Side-chain swaps in a nanobody against an Ostreococcus cytochrome b5 heme-binding domain-containing protein

Target sequence: MATRDGDGDAATTFTPATLRALVERSNGALCAFACDGVVFDATLGKDFYGVGGPYAALNGRDATRALATMKINVSDADEALGARGLTEEELKTLGEWRAKFESKYPRLGTFERRGEGN

Starting nanobody, numbered sequentially rather than by an antibody scheme: QVQLQESGGGLVQAGGSLRLSCAASGGTSGIYVMAWFRQAPGKAREFAAGIYILSDYTDYEDSVKGRFTISRDNAKNTMYLQMNSLKPEDTAVYYCAAIRSPMYSPRTRPEDYDYWGKGTQVTVSS

The predicted pose of the binder on its target:
């Protein structure tokens, strides 16, 4: 009865810093990002998210806003908003991305911006 | 329903240029990929060029690289194919196509494309 090495269990919570560190420490072996509060292991999609791929800018980041607004290069300030203030159409777009990731990629955990408190 | 309408085809001499347009209408939100396919007489429909809507990242079939440029005007819901240095081998019907579902590359099977235009003829004389 083996478990994964602590990663990918539902209890694992990532912050912006720990998600970035996870991907950076993998030295290209892992593609992972957050979407709407969930962190996905997107390594099977490395043609999209890996080095040189069309969505490589999302790797190691909270992709929520970029995916919802269909704009790959959102500012750090806009990225930090997550899903706040998205239009109904943008929320629908986010849901389509979320559903596709749920169907194709393992969950690594959840995503929170701890310590913001503001 | 999404409708795709090509224009800009015609007859041109080898070495010449054409610019194809594909206007999209009818509820175009949620289109993630657009592409140009071409079909020469008696041949299968083949990928020529494609674009990811999210990133504007483009992909090209090897035989058109450096000669064709795909682009998009976000404000006009229009995709373009600039075709330079045309050769008789480029003679084909050119089709605009689109995918509404995320996580497809443009260089996927024609069967994965949800919407197709009616095509525009390009004829390159020697």
């Amino acid at each position: 009865m083996a478990t994964r090495d602590g990663d990918g269990d539902a209890a694992t919570t990532f912050t912006p810093a720990t998600l970035r560190a996870l991907v950076e420490r993998s030295n290209g072996a892992l593609c992972a990002f957050a979407c709407d509060g969930v962190v996905f292991d997107a390594t099977l999609g490395k043609d999209f998210y890996g080095v040189g791929g069309p969505y490589a800018a999302l790797n190691g980041r909270d992709a929520t806003r970029a995916l919802a607004t269909m704009k790959i290069n959102v500012s750090d300030a806009d990225e930090a908003l997550g899903a706040r203030g998205l239009t109904e159409e943008e929320l629908k777009t986010l849901g389509e991305w979320r559903a596709k990731f749920e169907s194709k990629y393992p969950r690594l955990g959840t995503f929170e911006r701890r310590g913001e408190g503001n | 329903q999404v409708q795709l309408q090509e224009s800009g085809g015609g007859l041109v001499q080898a070495g010449g240029s054409l610019r194809l347009s594909c206007a999209a209408s009818g509820g175009t939100s949620g289109i993630y990929v657009m592409a140009w396919f071409r079909q020469a007489p008696g041949k299968a429909r083949e990928f020529a060029a494609g674009i990811y809507i999210l990133s504007d990242y483009t992909d090209y079939e090897d035989s058109v690289k450096g000669r064709f440029t795909i682009s998009r005007d976000n404000a006009k819901n229009t995709m373009y194919l600039q075709m330079n240095s045309l050769k008789p081998e480029d003679t084909a019907v050119y089709y605009c196509a689109a995918i509404r579902s995320p996580m497809y590359s443009p260089r996927t099977r024609p069967e994965d494309y949800d919407y197709w235009g009616k095509g525009t003829q390009v004829t390159v004389s020697s």

All structures and binding outcomes here are computed predictions, and none has been measured in an experiment.

1. What does Y52→L in the binder's CDR2 do? It is predicted to diminish binding sharply. The tyrosine rests against target F48, P54 and Y55, and with leucine the model finds no reliable pose. That ring-rich patch may need a flat aromatic partner. The starting design remains the current lead.

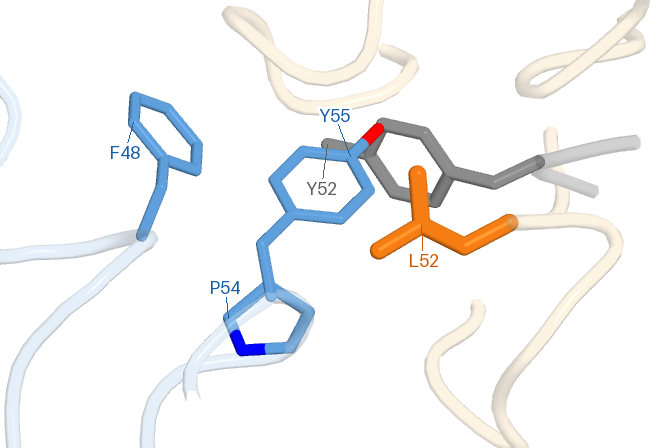
Binder Y52→L beside target F48, P54 and Y55, with the old side chain gray, the new one orange and target residues blue. The close-ups each come from a single predicted structure, whose polar contacts are dashed; the discussion ignores those that don't recur across predictions.

2. How do Y32→K in CDR1 and Y104→S in CDR3 fare together? This design is superior by the score and becomes the current lead. Binder K32 keeps the packing on target M70 and W97 and replaces a hydrogen bond to E96 with a salt bridge. Binder Y104 only grazes target F48, whereas serine hydrogen-bonds to target K104. Elsewhere, binder L54 gains a backbone hydrogen bond with target I72, and binder R100 a salt bridge with target E96. Neither swap can be credited alone.

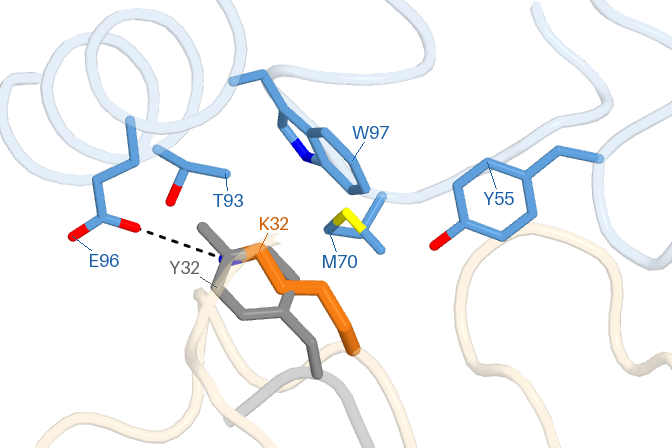
Binder Y32→K with target M70, E96 and W97.

3. What follows from L54→Y in CDR2 combined with S104→Y? The design is far less likely to bind, by the model, and cannot be placed with confidence. In the current lead, binder L54 nestles among target Y55, L58, A66, M70 and I72, while binder S104 bonds to target K104. Tyrosine could crowd the first site or lose the bond at the second.

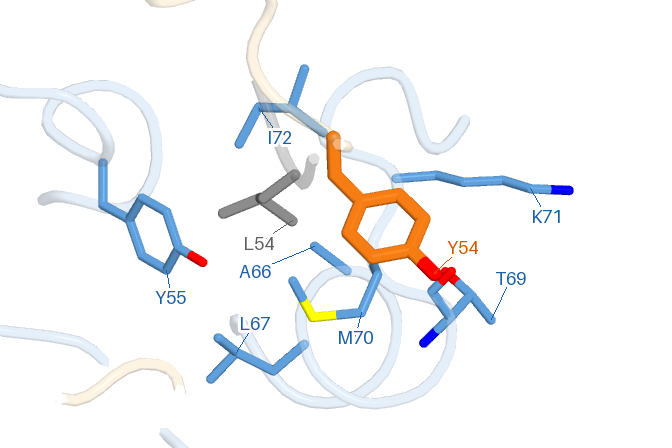
Binder L54→Y, laid onto the earlier design's pose, among target Y55, A66, M70 and I72.

4. How does S55→G in CDR2 compare? It is far inferior by the score, with no dependable pose. The binder's serine hydrogen-bonds to the backbone of target P54. Glycine has no hydroxyl to offer and may also loosen the loop.

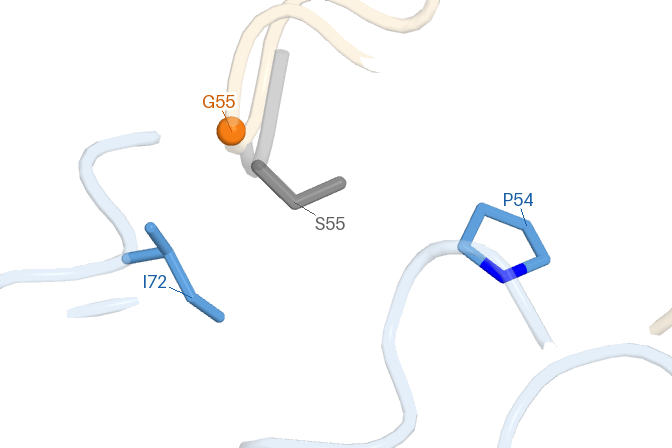
Binder S55→G near target P54 and I72.

5. What is the effect of S104→M? The swap is predicted to diminish binding. Methionine lies against target K100, F101, K104 and Y105 but gives up the serine's hydrogen bond to K104. A polar bond seems to be worth more here than broader greasy contact.

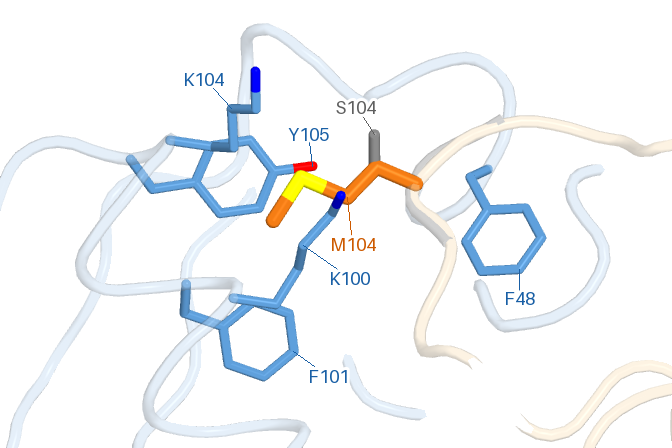
Binder S104→M with target K100, F101, K104 and Y105.

6. What happens when Y52→W is paired with P102→K in CDR3? By the model, binding becomes much less likely, and no convincing complex forms. In the current lead, binder Y52 meets target F48, P54 and Y55, and binder P102 sits against target E96, W97 and K100. Tryptophan may be too bulky, or lysine may relax the loop and repel target K100, but the pair leaves the cause open.

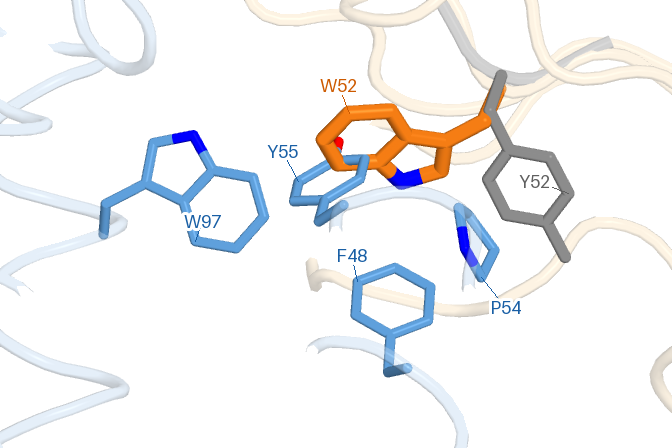
Binder Y52→W, overlaid on the earlier design's pose, with target F48, P54, Y55 and W97.

7. Where does K32→D leave the design? It is far inferior by the score. Aspartate still touches target W97 and finds a hydrogen bond to Y55, but loses the M70 packing and the E96 salt bridge. A short, negative side chain probably suits neither the distance to the methionine nor the nearby glutamate.

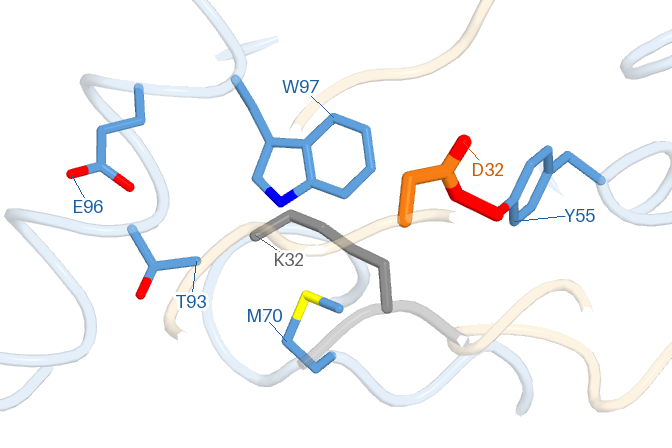
Binder K32→D with target Y55, M70, E96 and W97.

8. What about Y52→S? This is predicted to diminish binding greatly, and the pose becomes uncertain. Serine keeps a hydroxyl but lacks the ring that covers target F48, P54 and Y55. Taken with the leucine design, this suggests that the ring matters.

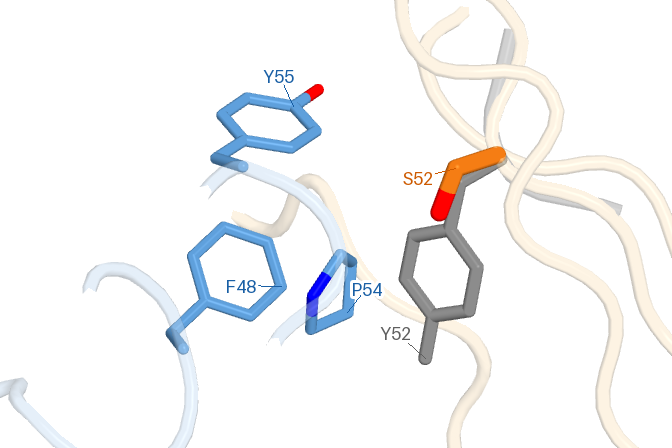
Binder Y52→S, placed on the earlier design's pose, beside target F48, P54 and Y55.

9. How does the model respond to S55→R? It finds the design much less likely to bind and settles on no trustworthy pose. Arginine may not fit where the binder's serine bonds to the backbone of target P54. Given the glycine result, a small polar side chain appears to suit this spot.

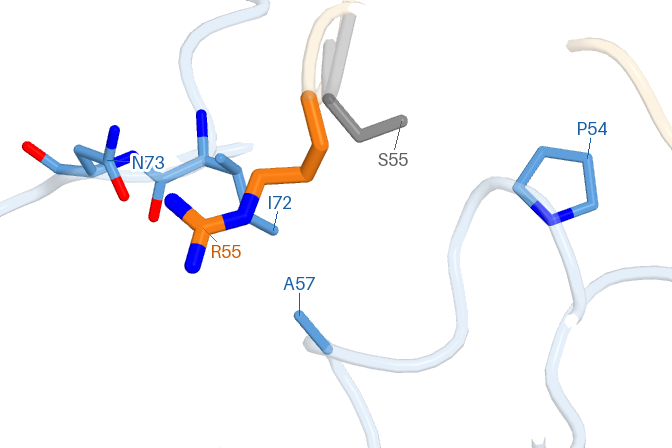
Binder S55→R, laid onto the earlier design's pose, near target P54, A57, I72 and N73.

10. What does L54→Y do alone? The design is far inferior by the score and has no reliable pose, so this swap suffices to cause a drop like that of design 3. The largely hydrophobic pocket of target Y55, L58, A66, M70 and I72 holds leucine, but probably cannot take a larger ring with a polar tip.

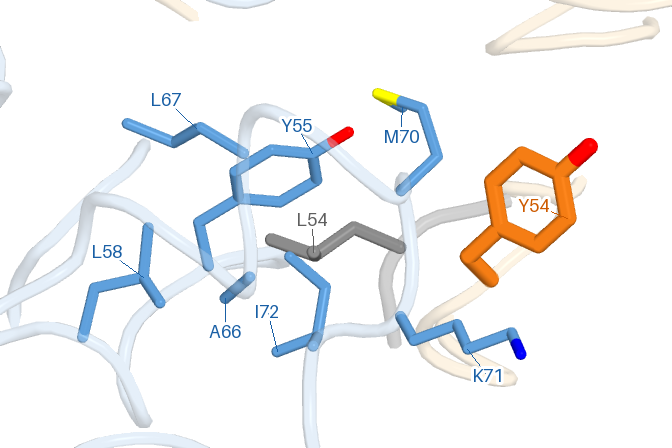
Binder L54→Y among target Y55, L58, A66, M70 and I72.

11. What comes of S104→D? It is predicted to boost binding, and the current lead now carries K32 and D104. Aspartate turns the serine's hydrogen bond with target K104 into a salt bridge and adds a hydrogen bond to target Y105. A carboxylate seems well matched to this pair of a positive amine and a hydroxyl.

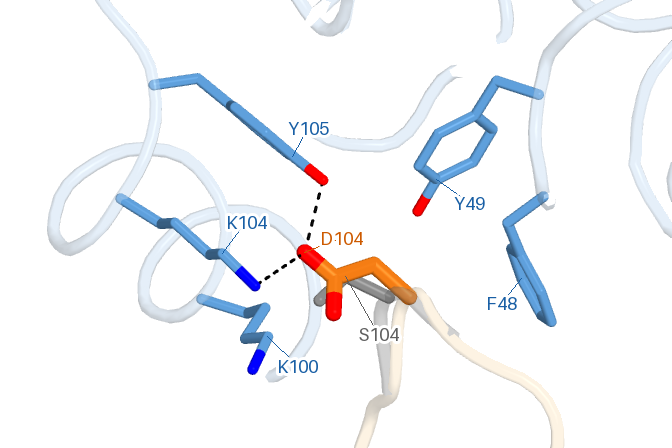
Binder S104→D with target Y49, K100, K104 and Y105.

12. How does L54→V turn out? By the score, it is greatly inferior. Valine keeps the backbone hydrogen bond with target I72 and the packing on Y55, M70, K71 and I72, but no longer reaches L58 or A66. Being one carbon smaller, it probably underfills the pocket.

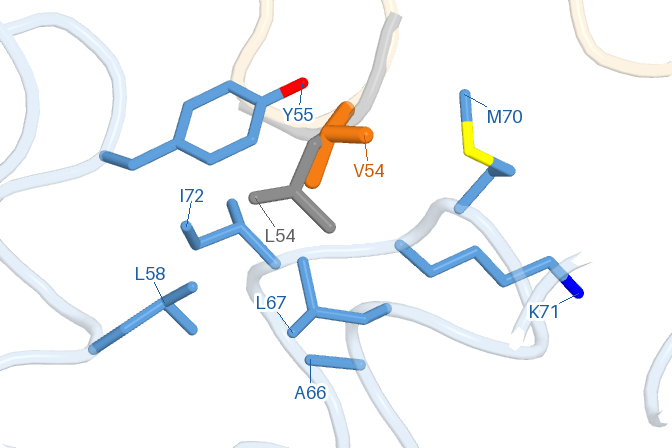
Binder L54→V among target Y55, L58, A66, M70 and I72.

13. What does D104→Y change? The design is far less likely to bind, by the model. Tyrosine leans on target K100, K104 and Y105 without the aspartate's salt bridge or hydrogen bond. As with methionine, bulk appears to be a poor substitute for polar pairing.

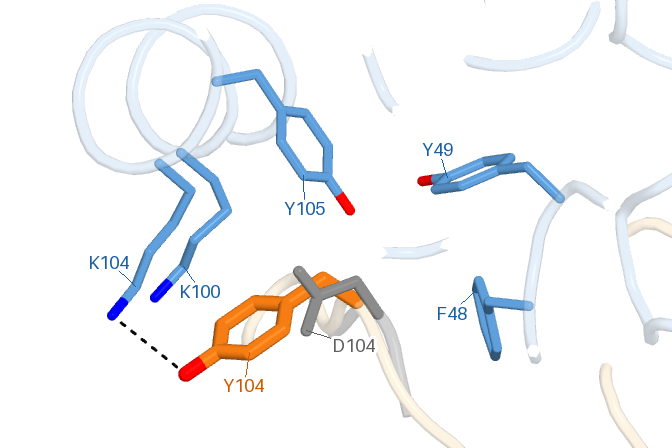
Binder D104→Y with target K100, K104 and Y105.

14. How do L54→W and Y57→I, both in CDR2, perform? Together they are predicted to diminish binding severely, leaving no credible pose. Tryptophan may overfill the leucine's pocket, while isoleucine removes a ring that lies on target G53 and P54. The contribution of Y57→I cannot be separated out.

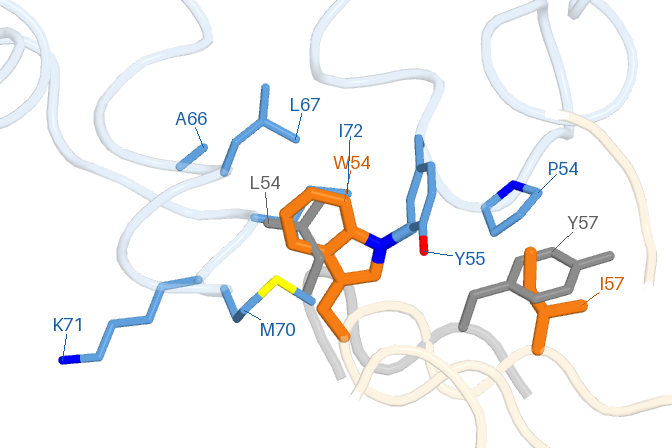
Binder L54→W and Y57→I with target P54, Y55, M70 and I72.

15. What is the result of R100→L in CDR3? The design is about level by the score, and the current lead keeps arginine. Binder R100 forms a salt bridge with target E96 but also sits near the positive target K92, whereas leucine only brushes E96. Losing an attraction and a repulsion together may roughly cancel.

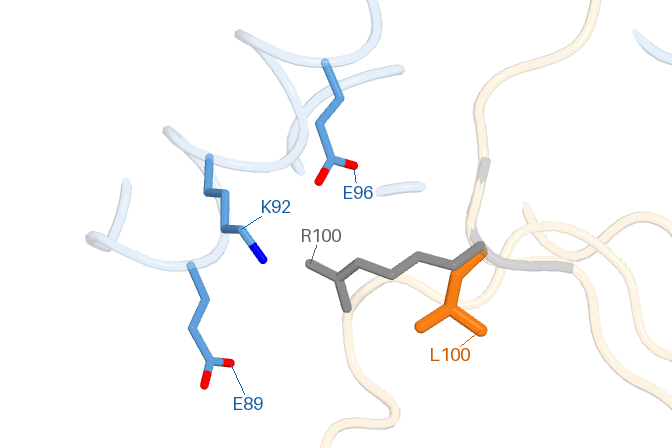
Binder R100→L near target E89, K92 and E96.

16. How does K32→L fare? Binding is much less likely, by the model. Leucine retains contact with target W97 but loses both M70 and the salt bridge to E96. Hydrophobicity alone seems insufficient at this position.

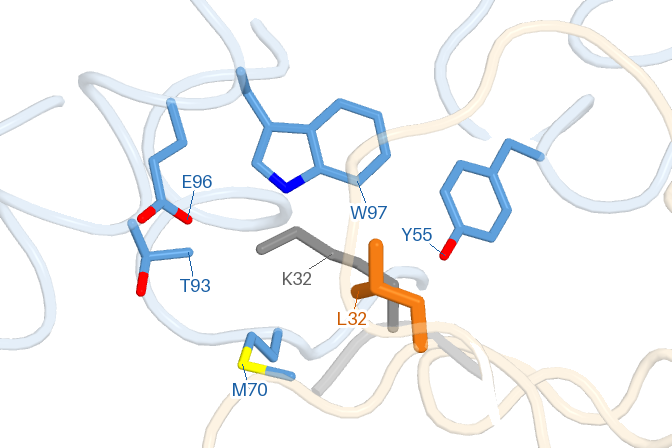
Binder K32→L with target M70, E96 and W97.

17. What happens with K32→Y? It is predicted to boost binding strongly, and this design becomes the current lead. Tyrosine keeps the packing on target M70 and W97, adds T93, and hydrogen-bonds to E96 in place of the salt bridge. Binder L54 also gains contact with target W97, though it loses A66. A broad ring with a polar tip apparently serves better than a charge, which hints that design 2 owes its gain to the swap at binder position 104.

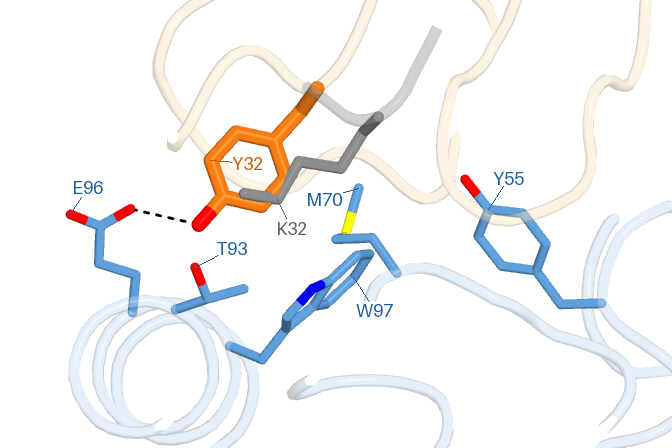
Binder K32→Y with target M70, T93, E96 and W97.

18. How does Y32→N compare? It is far inferior by the score, so tyrosine stays. Asparagine hydrogen-bonds to target Y55 and touches W97, but loses M70, T93 and E96. Like aspartate and leucine, it is probably too short to span the site.

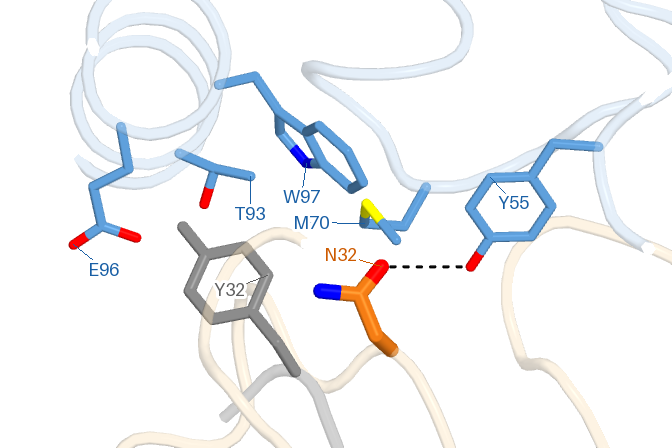
Binder Y32→N with target Y55, M70, T93, E96 and W97.

The best overall is design 17: QVQLQESGGGLVQAGGSLRLSCAASGGTSGIYVMAWFRQAPGKAREFAAGIYILSDYTDYEDSVKGRFTISRDNAKNTMYLQMNSLKPEDTAVYYCAAIRSPMDSPRTRPEDYDYWGKGTQVTVSS

With tyrosine restored at position 32, it differs from the starting nanobody only by Y104→D, and it is far superior by the score. In its confidently modelled interface, binder D104 forms a salt bridge with target K104 and hydrogen bonds with target Y49 and Y105.

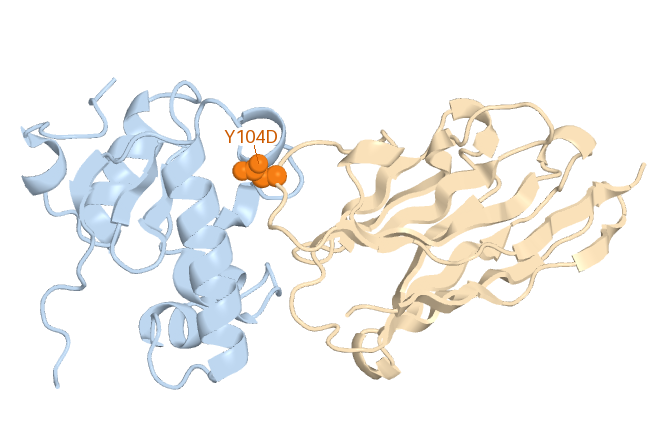
The whole final complex, with the target pale blue, the binder pale orange and the side chain from Y104→D as orange spheres.

For this target, the predictions favor a short acidic side chain at binder position 104, facing the target's lysine and tyrosines. At binder position 32 they favor tyrosine, which covers target M70 and W97 while bonding to E96. In CDR2 they favor leucine at 54 against target Y55, M70 and I72, tyrosine at 52 against target F48, and a small serine at 55. Binder position 100 accepts either arginine or leucine. The predictions argue against bulky residues at binder position 104, shorter ones at 32, loss of the ring at 52, glycine or arginine at 55, and either valine or a large aromatic at 54.